The site on this HD domain-containing protein from Actinomycetes posed a problem of mixed chemistry. Its helices presented leucines and alanines alongside arginines, with polar loops at the edges. A binder had to cover nonpolar surface without stranding charged or hydrogen-bonding groups away from water.

Target: MESIDVIADRIAARAHEGQVDKSGVDYIAHLRRVAQRVQPNTVDARAAALLHDVLEDTSVTPDELTLAGMPPHVVRAVELLTRRRGLSNSDYYAQIRGNALALAVKLADIADNSDPSRLSSLDLPTQQRLREKYSTARQQLSGR

Starting nanobody (VHH): EVQLVESGGGLVQAGGSLRLSCVASGITSGLSFAAWYRQPPGNERDWVATIIQDFRAYADSVKGRFTVSRDNAKNTLYLQMNSLEPEDTATYYCWDGYSQIWGQGTLVTVSS

Predicted starting complex, target first:
């Protein structure tokens, strides 16, 4: 049997095909870096990290993740990481905060997005704006 | 085999403080991904606080009053509870996120 993080990588690579990050790099590269970074680096955490944008940015559904073999707690974490119409920013961070797997993935996502080597490729005003954004996000995830 | 044992619960008057401990055995992670939950009498288990490495997160109902911390050398997770209220009365459980194992719980009773 294939490990669920290998299955998650295949799903993410197919679902995000043709999508790019702010720097024009294939989006799957971001997801793989988040999976490498997440702590604890368990099979479940890597799977959730690879899939964390799949419900938001693609046509993949939670039922498809379940049918592909994702355990309920992985699917739930991905659902909580997905922004939805009518969900306030504070409620979004609160639901992530209260789920240990979602929290671990979100921290790794923020760390990848705020990586100095990635930010240095952007103009200085954009770098400063993003640093403030991610600092604020970390504070909201802690609940002070 | 992994095992978590909570201690430090007891009876305390409102406004008082307690420190709960959770000692882990068989865990090599040092409780670097762990949490506290509580179950009030007759209610569902509620999340209280989480620690991931040095990052700490708290439920709104306890922020500013409770502090989660760990001592890696002792394989111990702590919950410092200050300014206790009767609504904090619950059985408190330690959870290890790496193994997904729960402790047996320690009862905290806050009297008015």
């Amino acid at each position: 049997m294939e490990s669920i993080d290998v299955i998650a990588d295949r799903i993410a690579a197919r679902a995000h095909e043709g999508q790019v990050d702010k720097s024009g790099v294939d989006y799957i590269a971001h997801l793989r870096r988040v999976a490498q970074r997440v702590q604890p680096n368990t099979v479940d955490a890597r799977a959730a990290a690879l899939l964390h944008d799949v419900l938001e940015d693609t046509s993949v559904t939670p039922d498809e993740l379940t049918l592909a073999g994702m355990p309920p707690h992985v699917v739930r974490a991905v659902e909580l990481l997905t922004r939805r119409r009518g969900l306030s920013n504070s409620d979004y961070y609160a639901q992530i905060r209260g789920n240990a797997l979602a929290l671990a993935v979100k921290l790794a996502d923020i760390a990848d997005n705020s990586d100095p080597s990635r930010l240095s490729s952007l103009d200085l005003p954009t770098q400063q704006r993003l640093r403030e954004k991610y600092s604020t996000a970390r504070q909201q995830l802690s609940g002070r | 085999e992994v095992q978590l044992v909570e201690s430090g619960g007891g009876l305390v008057q409102a406004g008082g403080s307690l420190r709960l401990s959770c000692v882990a055995s068989g865990i090599t992670s040092g409780l670097s991904f762990a949490a506290w939950y509580r179950q009030p009498p007759g209610n569902e288990r509620d999340w209280v606080a989480t620690i991931i490495q040095d990052f700490r997160a708290y439920a709104d109902s306890v922020k500013g009053r409770f502090t989660v911390s760990r001592d890696n050398a002792k394989n111990t997770l702590y919950l410092q509870m200050n300014s206790l209220e009767p609504e904090d009365t619950a059985t408190y459980y330690c959870w290890d996120g790496y193994s997904q194992i729960w402790g047996q719980g320690t009862l905290v009773t806050v009297s008015s």

Residues were numbered sequentially along each chain, not by an antibody scheme. All structures and effects on binding came from computation, not experiment. Each trial was compared with the reference, the best design up to that point.

Trial 1 combined F55Y and Y98Q. The binder's Phe55, in CDR2, had lain against the target's Leu107, Arg138, Leu141 and Ser142, and its Tyr98, in CDR3, against Pro40 and Thr42. The variant was predicted to perform worse than the reference. It had no reliable pose. A hydroxyl among leucines or the loss of a ring beside proline could each have been costly.

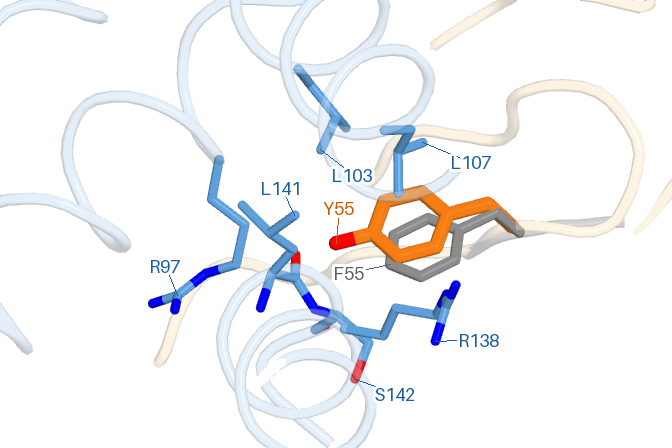
F55Y overlaid on the reference pose near Leu107, Arg138 and Leu141, with the old side chain gray, the new one orange and target residues blue. The close-ups each come from a single predicted structure, whose polar contacts are dashed; some don't hold up in repeat predictions, and the text doesn't count them.

Trial 2 made A57N and Y58K in CDR2. Ala57 had touched the target's Arg97 and Ser142, while Tyr58 had shared a backbone hydrogen bond with Ser142 and rested on Arg144. The pair weakened predicted binding. Its placement was uncertain, but asparagine may have crowded the site, or lysine may have been repelled by the arginines.

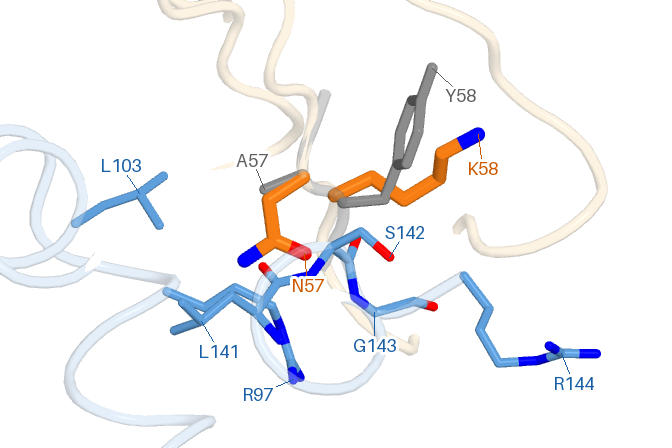
A57N and Y58K overlaid on the reference pose near Arg97, Ser142 and Arg144.

Trial 3 paired Q53N with A57T. In CDR2, Gln53 had grazed the target's Gln39, and Ala57 had met Arg97 and Ser142. The model indicated a probable impairment. No dependable pose emerged. Branched threonine may have fitted poorly in alanine's space, although the shorter amide at 53 could also have mattered.

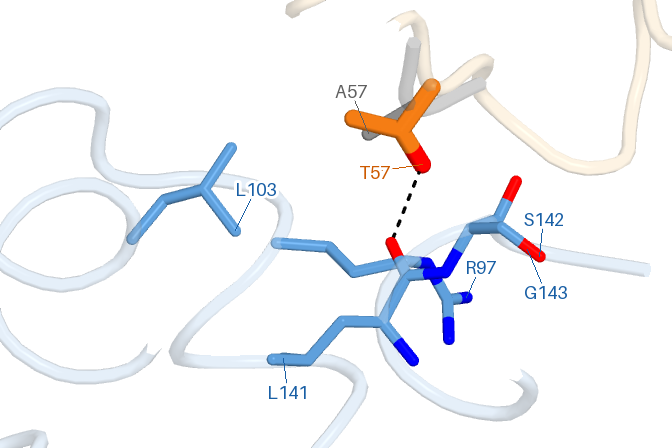
A57T beside the target's Arg97 and Ser142.

Trial 4 introduced I52R and R56L in CDR2. Ile52 had packed against the target's Leu103 and Ala104, and Arg56 had only brushed Ser142. Against the target, the variant was computed to fall short of the reference. Its geometry was unresolved; pressing a charge into a nonpolar patch was a plausible cause.

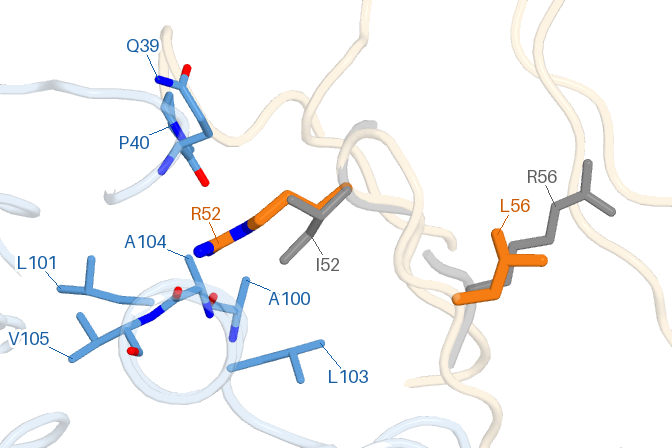
I52R and R56L overlaid on the reference pose, with the target's Ala100, Leu103 and Ala104.

Trial 5 made I52T and Y98F, replacing the binder residues that touched Leu103 and Ala104, and Pro40 and Thr42, respectively. Predicted binding was essentially unchanged. The pose, however, was different: Thr52 had no persistent contact, and Phe98 lay on Leu107, Leu141 and Ser142, which Phe55 had covered in the reference. That patch seemed to attract aromatic rings. The starting design remained the reference.

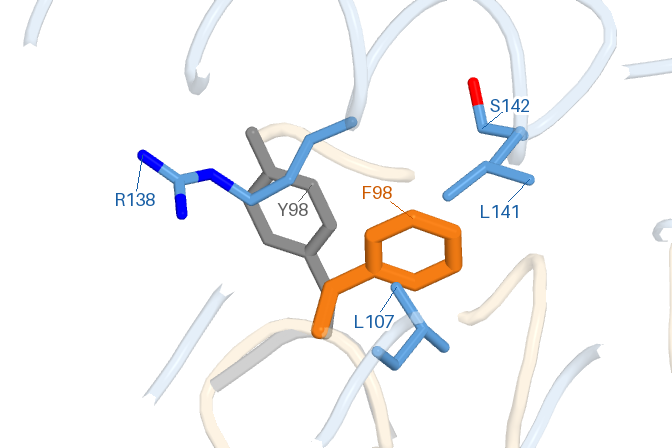
Y98F near the target's Leu107, Leu141 and Ser142, with the old binder overlaid on the new pose.

Trial 6 tested F55G alone, removing the ring that sat against the target's Leu107, Arg138, Leu141 and Ser142. The computed verdict was a probable impairment. The variant could not be placed with confidence. Glycine presumably left the leucines uncovered and may also have loosened the loop.

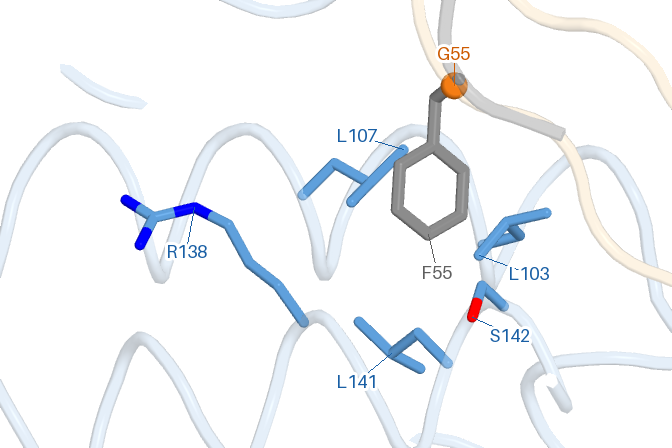
F55G overlaid on the reference pose near Leu107, Arg138, Leu141 and Ser142.

Trial 7 tested Y98H alone, where the binder's tyrosine had touched Pro40 and Thr42. The variant was predicted to perform far better than the reference. His98 kept the contact with Pro40 but not with Thr42. A smaller, polar ring may have suited this loop edge, though the contacts did not explain so large a gain. Y98H was carried forward.

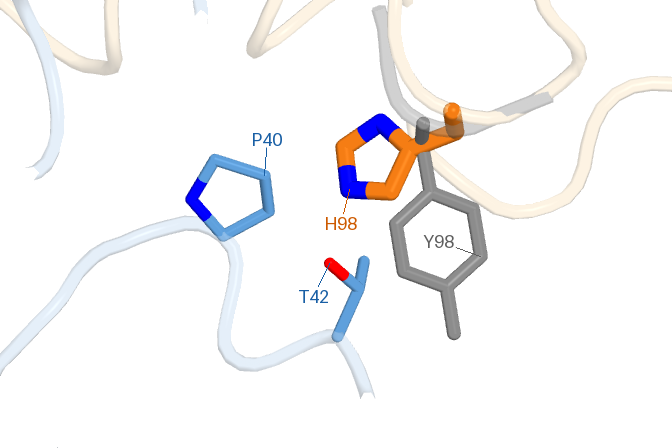
Y98H beside the target's Pro40 and Thr42.

Trial 8 combined R56T and S99T. In the new reference, the binder's Arg56 had formed a backbone hydrogen bond to the target's Ser142, and Ser99 in CDR3 had made no lasting contact. The substitutions weakened modelled binding. Thr56 kept the hydrogen bond and Thr99 stayed clear of the target, so the contacts offered no explanation.

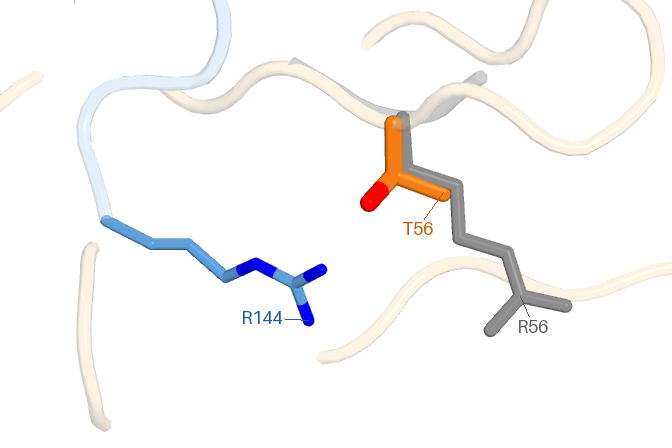
R56T near the target's Arg144.

Trial 9 made S32N in CDR1 and T50S in CDR2. Ser32 had lacked a stable contact, while Thr50 had touched the target's Leu103. The prediction was a probable improvement. Neither new residue held a contact, but the binder's Ile52 gained packing on the target's Ala100, and Gln53 on Gln39. CDR2 may have settled more closely, though neither substitution could be credited alone. Both were kept.

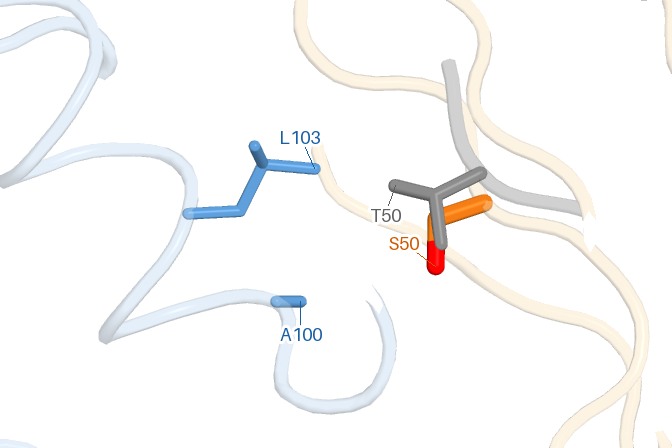
T50S near the target's Ala100 and Leu103.

Trial 10 paired F33M with A57R. Phe33 in CDR1 had covered the target's Pro40, Ala100 and Leu101, and Ala57 had touched Arg97 and Ser142. The variant was expected to perform far worse than the reference. No trustworthy pose was found. Flexible methionine may have replaced the flat ring poorly, and arginine would have brought bulk and like charge toward Arg97.

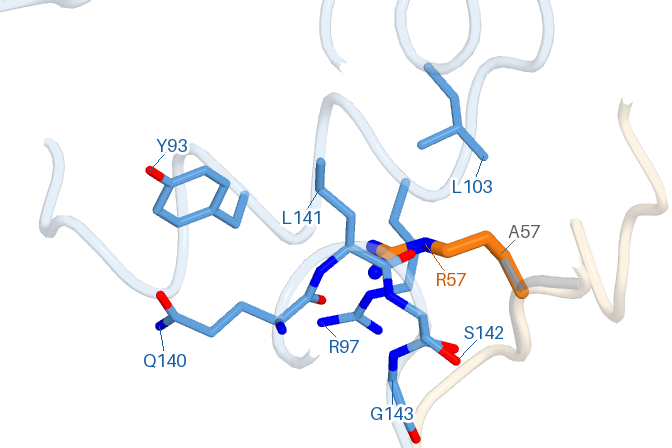
A57R overlaid on the reference pose near Arg97, Leu141 and Ser142.

Trial 11 introduced Q53G and Q100E. The binder's Gln53 had rested on the target's Gln39, and its Gln100, in CDR3, had packed against and hydrogen-bonded to His73. Predicted binding weakened greatly. The pose was unreliable, but glycine removed one contacting side chain, and glutamate exchanged the other's neutral amide for a charge that cannot donate a hydrogen bond.

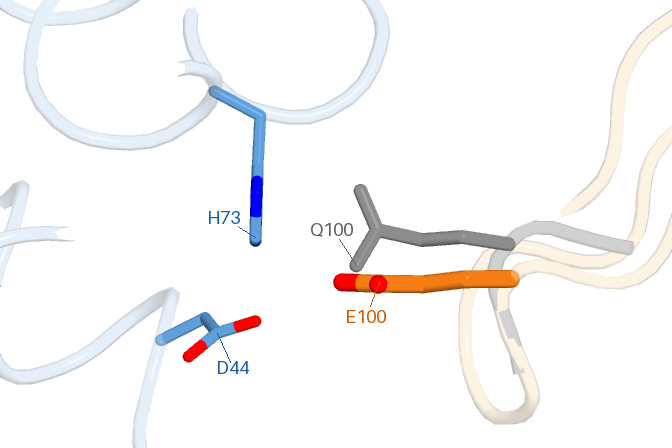
Q100E near the target's Asp44 and His73.

Trial 12 made S29Y and A34M, at two CDR1 positions without consistent target contact. The model indicated a probable improvement. Tyr29 and Met34 did not engage the target either, leaving the gain unexplained by contacts; an effect on the binder's own loop shape was possible. Both joined the reference.

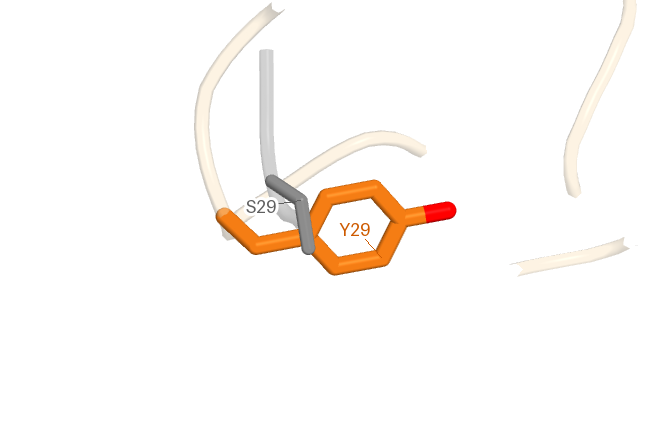
S29Y, with no target residue close enough to be drawn.

Trial 13 tested S99T alone, at a binder position still without steady contact. The variant was predicted to perform on par with the reference. Thr99 also stayed off the target, while His98 gained a contact with Thr42 and Tyr58 lost its packing on Arg144. This suggested that R56T had caused the loss in trial 8, although the background had since changed. Ser99 was retained.

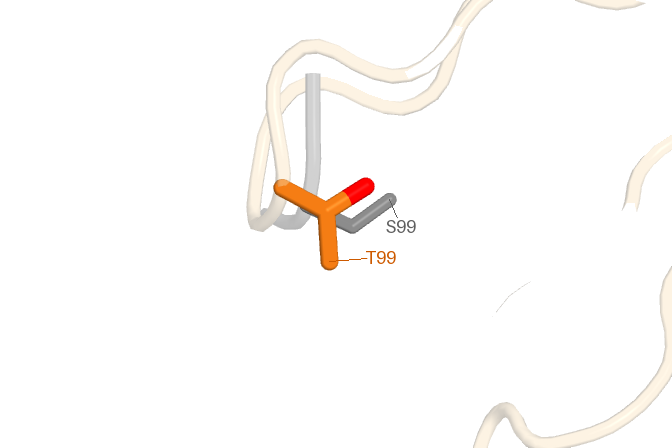
S99T, with no target residue near enough to appear.

Trial 14 applied Q53G and Q100E to the current reference, in which Gln53 both touched and hydrogen-bonded to the target's Gln39, and Gln100 lay against His73. The pair sharply weakened computed binding. Gly53 made no stable contact, Glu100 sat close to the target's Asp44, and the binder's Phe33 lost Leu101. Repulsion between carboxylates and the missing hydrogen bond were both plausible causes, but their shares could not be separated.

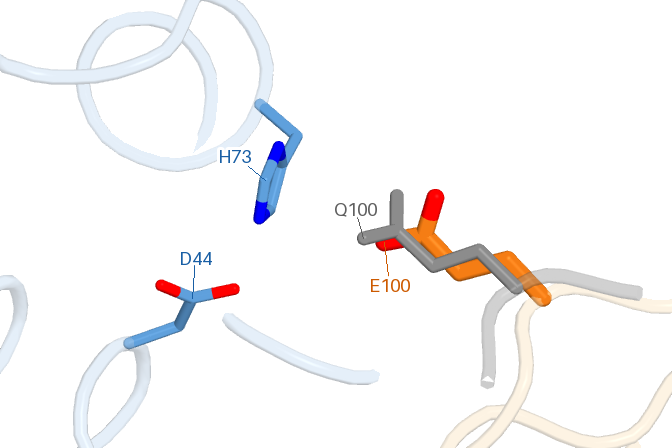
Q100E in the later background, near the target's Asp44 and His73.

Trial 15 combined Q53M and A57G. Gln53 had supplied the hydrogen bond to the target's Gln39, and Ala57 the packing on Arg97 and Ser142. The prediction was a probable, and large, impairment. The variant had no settled pose. Methionine could not reproduce the amide's hydrogen bonding, and glycine gave up a methyl group while adding flexibility; either might have been responsible.

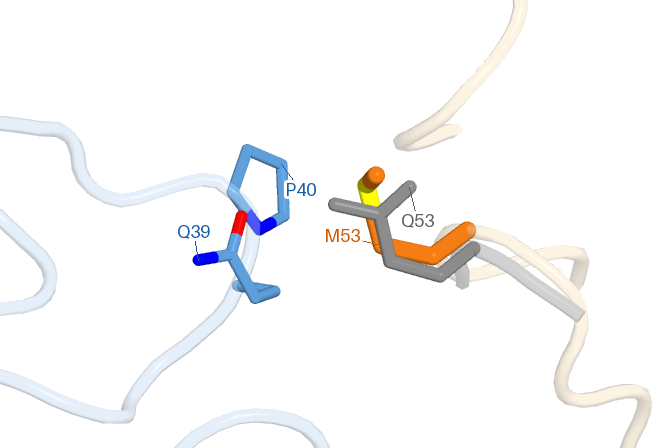
Q53M beside the target's Gln39 and Pro40.

The best design was the reference from trial 12, carrying S29Y, S32N, A34M, T50S and Y98H. It was predicted to bind far better than the start, with a confidently modelled interface.

Final nanobody: EVQLVESGGGLVQAGGSLRLSCVASGITYGLNFMAWYRQPPGNERDWVASIIQDFRAYADSVKGRFTVSRDNAKNTLYLQMNSLEPEDTATYYCWDGHSQIWGQGTLVTVSS

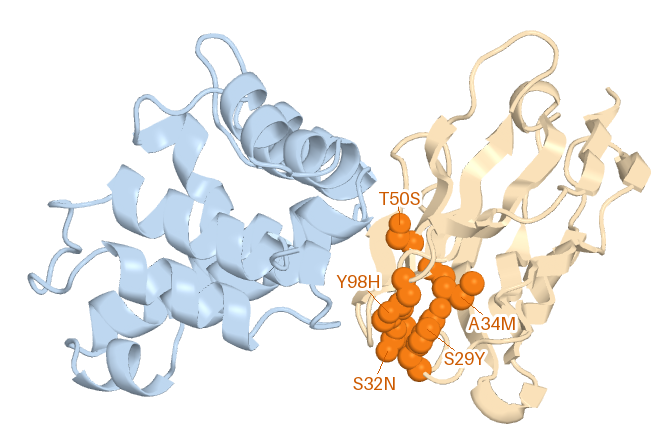
The final complex, with the target pale blue, the binder pale orange and the side chains that differ from the start as orange spheres.

The predictions favored a nonpolar center: binder Phe55 over the target's Leu103, Leu107 and Leu141, Ile52 on Ala100, Leu103 and Ala104, and Phe33 on Pro40, Ala100 and Leu101. Around it they favored compact His98 against Pro40, and neutral amides at Gln53 and Gln100, facing Gln39 and His73. Binder Tyr58 hydrogen-bonded to Arg97, Ser142 and Arg144. Trp47 packed on Arg97, Asp60 formed a salt bridge with it, and Trp95 covered the target's Ala100, though these three were never varied.

The predictions argued against removing the ring at 55, placing an acid near the target's Asp44, or adding positive charge at 52, 57 or 58. Alanine looked safest at 57, since every variant with a larger or smaller residue there fared worse. Apart from the losses with F55G and the gain with Y98H, these preferences rested on paired substitutions or modelled contacts and remained tentative.